The target is a DUF5655 domain-containing protein from Acidobacteriota.

Target sequence: MKRARPKLHKISEEMKAWSVALADEVASWPQVKFRPMFGFLGAYRANKIFAALPRTRTMDPPNSVAFKLPMENKRLRAKAQSDKRIHFADMARASWLTFVMHSDADVNPALEWLGRAYEAAASQKKK

Starting minibinder: SELTLTLTNEETGKEFVLTMTPEELEGLRSKDEEERAERLRDIAFFIFMLNPHVSPEDAQKAMEKIVRHVHPGMPPEEVERMVKEALDLY

Predicted complex (target, then binder):
Amino acid sequence: MKRARPKLHKISEEMKAWSVALADEVASWPQVKFRPMFGFLGAYRANKIFAALPRTRTMDPPNSVAFKLPMENKRLRAKAQSDKRIHFADMARASWLTFVMHSDADVNPALEWLGRAYEAAASQKKK
Amino acid sequence: SELTLTLTNEETGKEFVLTMTPEELEGLRSKDEEERAERLRDIAFFIFMLNPHVSPEDAQKAMEKIVRHVHPGMPPEEVERMVKEALDLY
């Protein structure tokens, strides 16, 4: 018997599996810690957040992961604009972007963006 | 104790409810002012990511509720200043 959950913003089993796959790889990166926050896993490099992975709640759009690109890094932000899987929220001045997952083939591209965010977290703010 | 916030998506009119555990609020309880400010900026990010169309005014109200919950004796002017500073970074 199937029972619909009444909670708004519920994560799909498919997105949960993608989040686990991403978190497993990211956990191997130097100085990474995860902190559960608001139904997400916040990924931190040396106490600086660089990504958020859905755990029990979804982002908008659904099946998205979030990552931080500094506003001043125009090269990376231009690269992000050329990736159709990346969405800029209506708050375009924020440093946070989202990557939308559609299939298992998106796992490696998502990891590449998370890696860029991870590198940006340390290279521009060393304290 | 837990903190529950309700945010409204102004585009759709749908409400979004956040529940924060004491562990999730830990950084705001730090004696280090810089750690508290960084954590408040992270919270601002999560509010906007969970409700990307939330008005700046509603986001400010939500963040002030969080700060008052953790620091109930803080003067209202200081709460407002801390929150506005965190929101300036988007």

All structures and outcomes here are computed, and none has been measured in an experiment.

Q: The starting binder is our first working design. Its Glu24, in helix 1, rests against target Met37 and hydrogen-bonds to the backbone of target Phe38, while its Val67, in helix 3, has no steady target contact. If E24D+V67A were built, would it bind better?

A: Probably not; they are predicted to be even. The shorter Asp24 only grazes target Pro36, Met37 and Phe38, and Ala67 stays off the interface. The binder shifts, and a new salt bridge between its Glu38 and target Lys48 may offset the lost hydrogen bond. Neither mutation is kept.

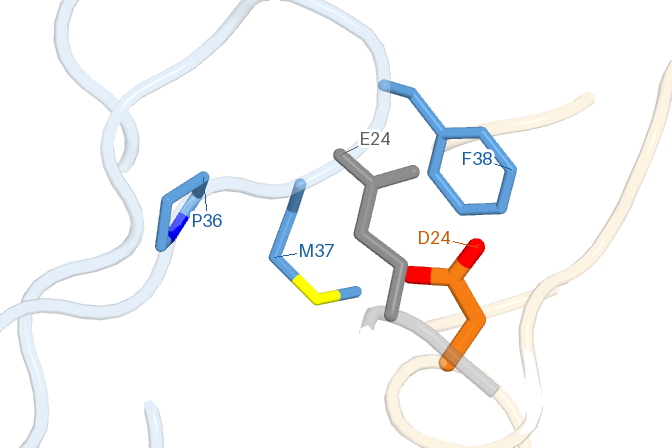
E24D beside target Pro36, Met37 and Phe38, with the old side chain gray, the new one orange and target residues blue. In every panel, a dashed line is a polar contact in that particular model; the description keeps to bonds found in a majority of the models.

Q: Binder Val17, in strand 2, just brushes target Arg57, and binder Glu24 contacts target Met37 and Phe38. Is V17D+E24D a better binder than the working design?

A: No, they are on par in the model. Asp17 forms a salt bridge with target Arg5 in a shifted pose, while Asp24 again loses the backbone hydrogen bond. Gain and loss may cancel, and both mutations are dropped.

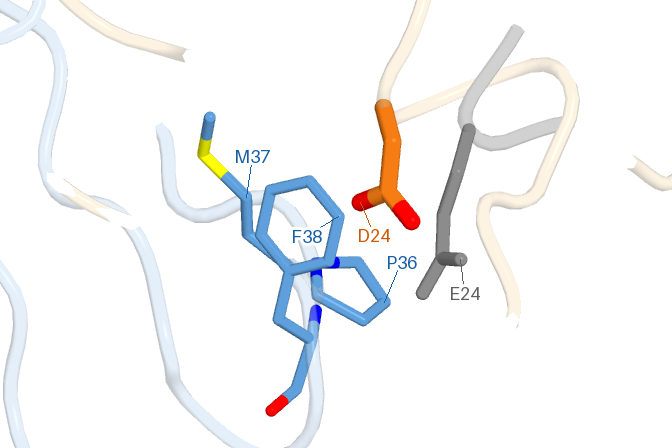
E24D with target Pro36, Met37 and Phe38.

Q: Binder Arg81, in helix 4, makes no lasting contact with the target. Does R81E enhance affinity?

A: No, predicted affinity is comparable. Glu81 is also away from the interface, which probably explains why reversing the charge matters little, although the pose moves and some contacts with target Phe38 and Phe40 disappear. Arg81 stays.

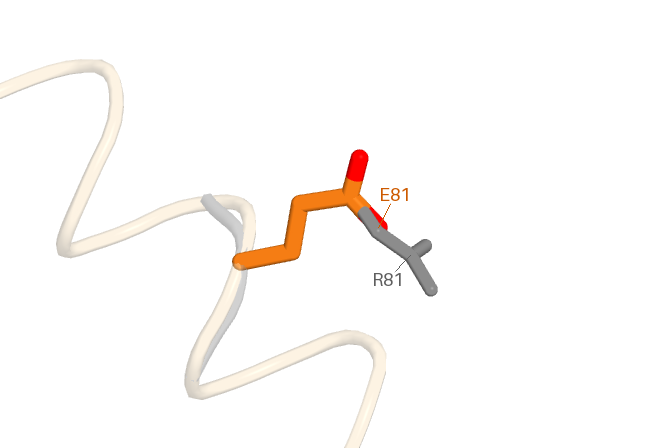
R81E, with the old binder laid onto the new pose and no target residue close enough to draw.

Q: Binder Glu15, in strand 2, has no consistent partner on the target. Does E15V improve complementarity?

A: No, modelled binding is essentially unchanged. Valine suits a strand, but despite a shift in pose it finds nothing on the target to hold. Glu15 stays.

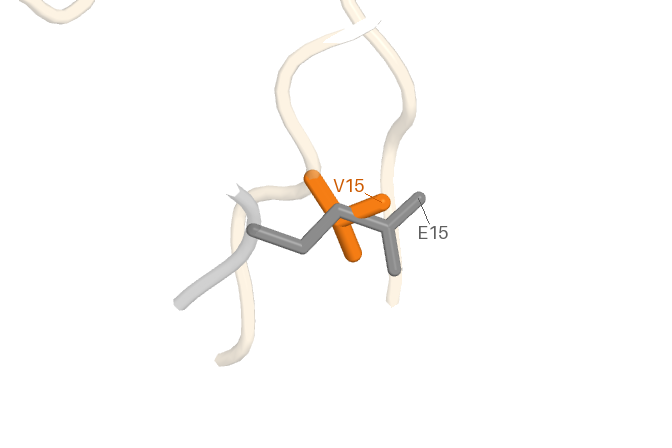
E15V, with the old binder laid onto the new pose and no target residue nearby.

Q: Binder Phe46, in helix 2, nestles among target Met37, Phe38, Phe40, Ile49 and Ala52, with binder Glu24 also touching Met37 and Phe38. Does E24D+F46Y retain, exceed or fall short of the working design's binding?

A: It is predicted to fall short, and the model cannot place it reliably. Tyrosine's hydroxyl may fit poorly in this greasy pocket. Since the earlier variants containing E24D held level, F46Y is the likelier cause, though it is not tested alone. Neither is kept.

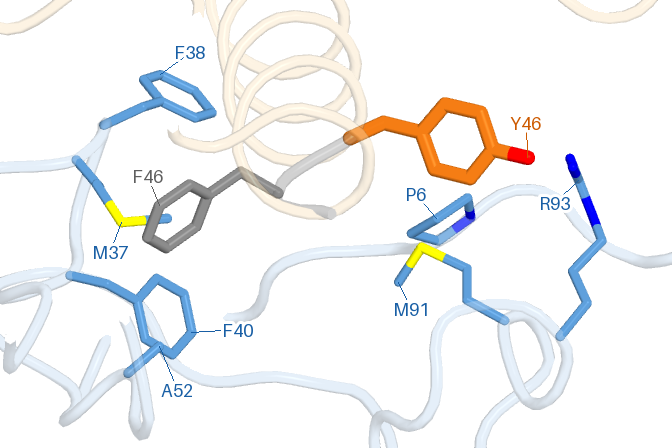
F46Y among target residues including Met37, Phe38, Phe40 and Ala52.

Q: Binder Ile43, in helix 2, leans on target Phe38. Does I43N leave binding unchanged?

A: No, predicted binding goes up. Asn43 itself only skims target Met37, but the binder resettles: its Glu38 forms a salt bridge with target Lys48 and its Arg39 hydrogen-bonds to the backbone of target Asn47, while its Phe45 leaves target Ala66. The benefit seems indirect, perhaps because removing a branched side chain lets the helix sit differently. I43N joins the working design.

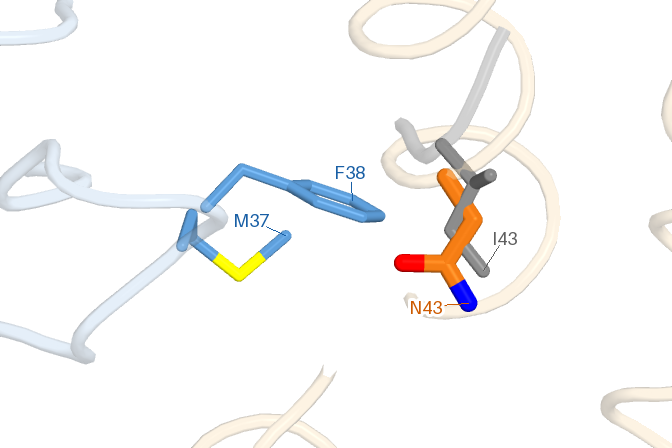
I43N next to target Met37 and Phe38.

Q: Binder Glu24 now lies against target Met37, and binder Ala37, in helix 2, has no steady contact. If E24A+A37V were built, would it beat the working design?

A: Probably not; it is predicted to fall far short, with no dependable pose. Alanine removes both reach and charge at position 24, and valine is less comfortable in a helix than alanine. This pair cannot separate those effects, and both are discarded.

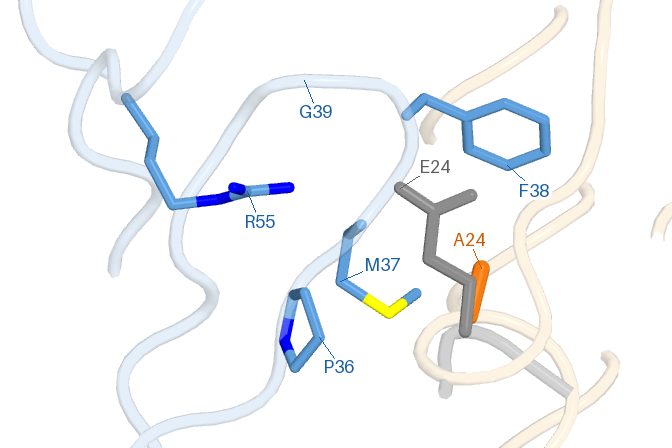
E24A laid onto the earlier design's pose, near target Pro36 to Gly39 and Arg55.

Q: Binder Phe46 still fills the pocket formed by target Met37, Phe38, Phe40, Ile49 and Ala52. Does F46W make a better binder?

A: No, a poorer one is predicted. Of those partners, Trp46 keeps only Met37. The binder moves, losing its salt bridge to target Lys48 and its hydrogen bond to target Asn47. The larger ring probably does not fit, so Phe46 stays.

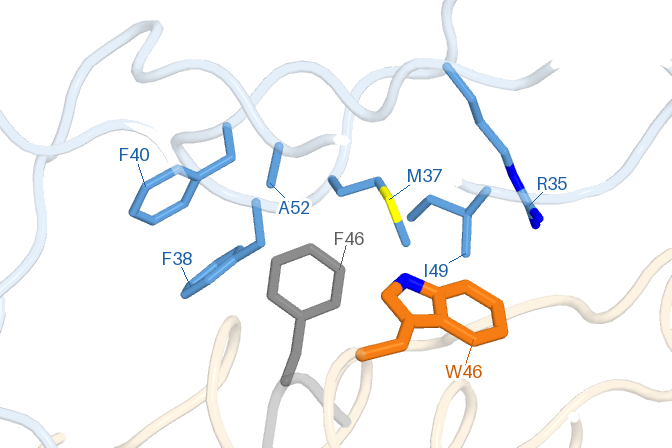
F46W with target Met37, Phe38, Phe40, Ile49 and Ala52.

Q: Binder Glu24 has target Met37 as its steady partner. Does E24A alone enhance affinity?

A: No, predicted affinity is greatly diminished, and no convincing pose emerges. E24A is thus enough to cause a large loss without A37V. The Met37 contact hardly explains so much, but the acid's attraction to nearby target Arg55 may contribute. Glu24 stays.

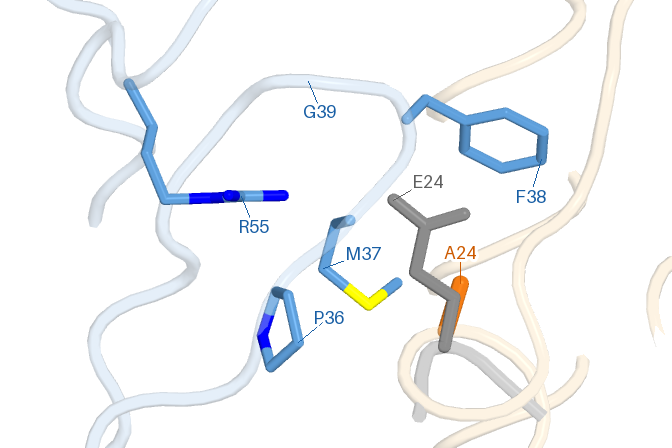
E24A laid onto the earlier design's pose, beside target residues including Met37 and Arg55.

Q: Binder Glu38, in helix 2, lies along target Lys48 and forms a salt bridge with it. Does E38K improve complementarity?

A: No, modelled binding worsens sharply and the pose becomes uncertain. A lysine here would face another lysine, likely turning attraction into repulsion. The mutation is dropped.

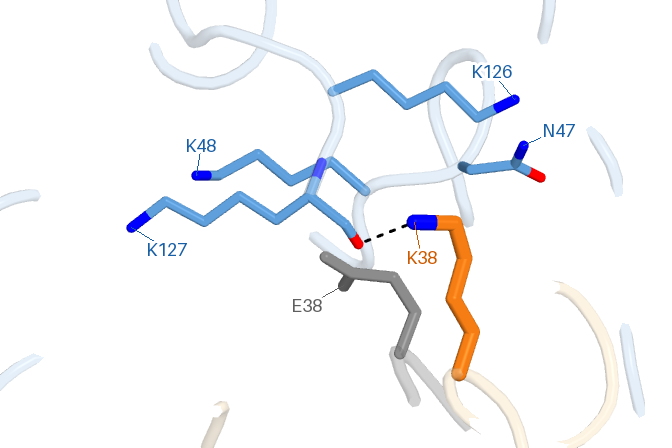
E38K with target Asn47, Lys48, Lys126 and Lys127.

Q: Binder Met20, in strand 2, touches target Phe38, and binder Phe45, in helix 2, touches target Trp96. Does M20Q+F45E retain, exceed or fall short of the working design's binding?

A: It is predicted to exceed it by a wide margin. Gln20 stays against target Phe38 and adds a hydrogen bond to its backbone. Glu45 keeps contact with target Trp96, hydrogen-bonds to it, and forms a salt bridge with target Lys68. Both appear to satisfy polar groups that the hydrophobic originals could not, though neither can be credited alone.

The pose also shifts. Binder Val17 makes a backbone-to-backbone hydrogen bond with target Pro6 and binder Leu5 reaches target Phe38, while the links to target Lys48 and the Asn47 backbone go. Both mutations enter the working design.

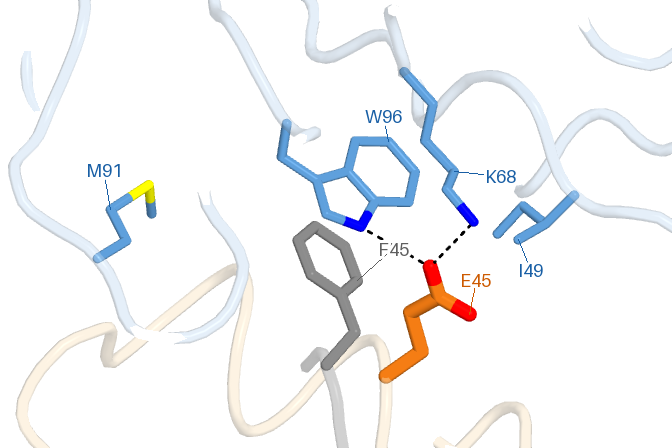
F45E with target Ile49, Lys68, Met91 and Trp96.

Q: Binder Glu24 now lies along target Pro36 to Phe38, hydrogen-bonds to the backbone of target Phe38 and Gly39, and forms a salt bridge with target Arg55. Binder Glu35, in helix 2, pairs with target Arg35. Does E24D+E35L leave binding unchanged?

A: No, predicted binding drops steeply. Asp24 still touches target Pro36 and Met37, but its hydrogen bonding moves to the Met37 backbone and it misses Arg55. Leu35 meets target Asn47 and cannot pair with Arg35. Aspartate may be too short now that Glu24 does more, but losing either salt bridge could matter. Neither mutation is kept.

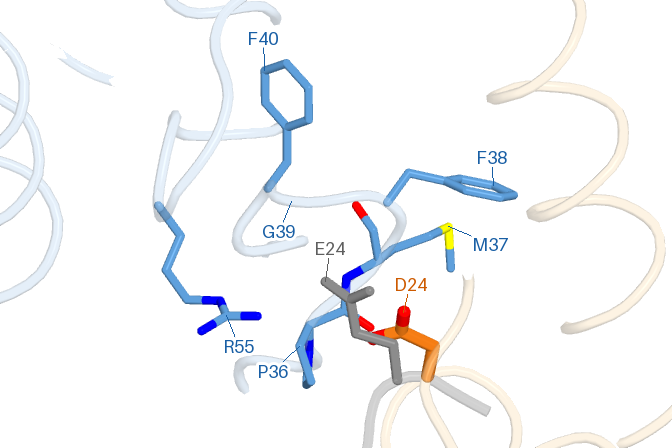
E24D beside target Pro36 to Phe40 and Arg55.

Q: Binder Val70, in helix 3, has no regular contact with the target. If V70A were built, would it beat the working design?

A: Probably not; it is expected to fall short. Ala70 does not touch the target either, yet binder Gln20 loses its hydrogen bond to target Phe38. Contacts at position 70 cannot explain this, though looser packing within the binder might. Val70 stays.

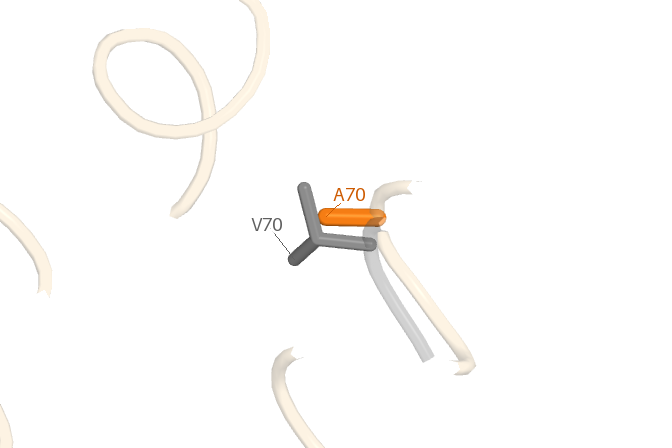
V70A, with no target residue close enough to draw.

Q: Binder Glu24 links the target's Phe38 and Gly39 backbone with its Arg55. Is the E24S variant a better binder?

A: No, it is poorer in the model. Ser24 hydrogen-bonds to the backbone of target Pro36 but gives up glutamate's other contacts. That bond may soften the loss, but serine seems to lack the necessary length and charge. Glu24 stays.

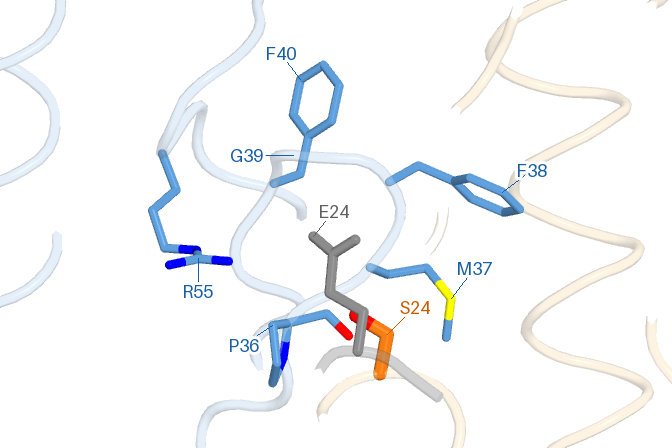
E24S with target Pro36 to Phe40 and Arg55.

Q: In the current pose, binder Phe46 contacts target Met37, Phe38, Ile49 and Ala52. Does F46L enhance affinity?

A: No, computed affinity is comparable. Leu46 keeps target Met37 and Phe38 and trades the others for Trp96, while binder Phe16 picks up target Lys7 and Leu8. Taken with the tyrosine and tryptophan variants, this suggests the pocket accepts a hydrophobic side chain no larger than phenylalanine. The working design keeps Phe46.

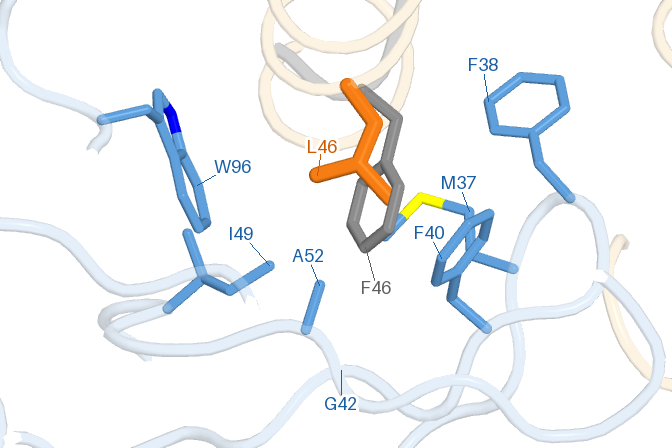
F46L among target residues including Met37, Phe38, Ile49, Ala52 and Trp96.

Q: Binder Glu24 pairs with target Arg55 and the neighboring loop backbone, while binder Arg39, in helix 2, sits against the like-charged target Arg35. Does E24R+R39K improve complementarity?

A: No, predicted binding is much worse, without a trustworthy pose. Arg24 would bring positive charge toward target Arg55, and Lys39 would still face target Arg35 with a like charge. The reversal at 24 is the likelier cause, though it is not isolated. Both are dropped.

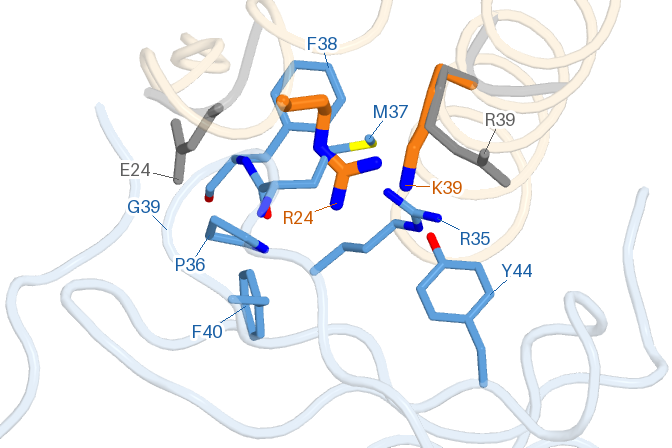
E24R+R39K laid onto the earlier design's pose, near target Arg35 to Phe40 and Tyr44.

Q: Binder Gly27, in helix 1, makes no steady target contact. Does G27S retain, exceed or fall short of the working design's binding?

A: It is predicted to exceed it. Ser27 rests against target Pro36 and hydrogen-bonds to its backbone, apparently filling a gap that glycine leaves open. Helix 2 adjusts its contacts too, with binder Phe46 trading target Ile49 for Phe40 and binder Met49 reaching target Met59. G27S is kept.

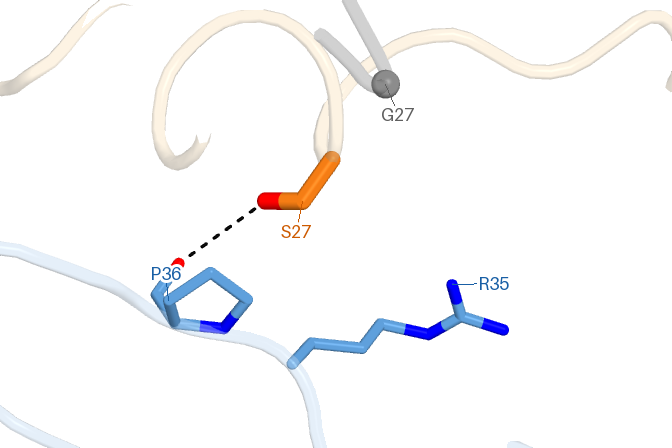
G27S beside target Arg35 and Pro36.

The best design overall carries M20Q+G27S+I43N+F45E. It has a confidently modelled interface and is predicted to bind far better than the start.

Final sequence: SELTLTLTNEETGKEFVLTQTPEELESLRSKDEEERAERLRDNAEFIFMLNPHVSPEDAQKAMEKIVRHVHPGMPPEEVERMVKEALDLY

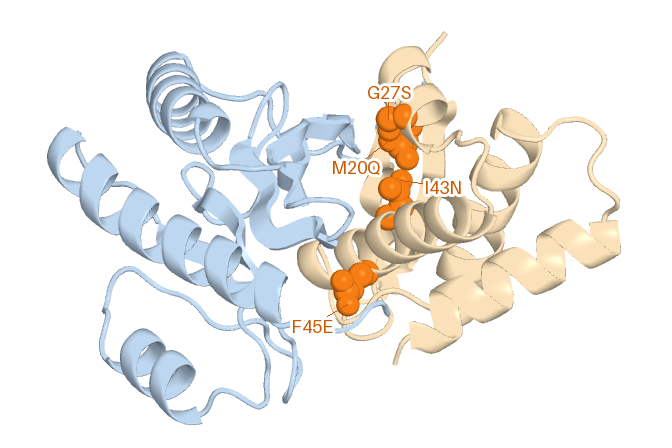
The final complex, with the target pale blue, the binder pale orange and side chains that differ from the start as orange spheres.

The predictions favor a binder that grips the target's Pro36 to Phe40 stretch with both hydrogen bonds and hydrophobic packing. On the polar side, that means a long acidic glutamate at binder position 24 to reach the backbone and target Arg55, glutamine at 20 for the Phe38 backbone, and a small serine at 27 for Pro36. On the hydrophobic side, binder position 46 calls for phenylalanine or leucine against target Met37 and Phe38, supported by binder Leu18, Ile47 and Leu50.

Around this center, the models favor glutamate at binder position 45, facing target Lys68 and Trp96, though it was only tested together with Gln20. They prefer asparagine to isoleucine at 43, and binder strand 2 extends the interface along target Arg5 to Leu8.

They argue against shortening or neutralizing binder Glu24, enlarging the ring at 46, and adding positive charge opposite the target's lysines and arginines, as at binder position 38. They also discourage trimming binder Val70, even though it makes no steady contact with the target.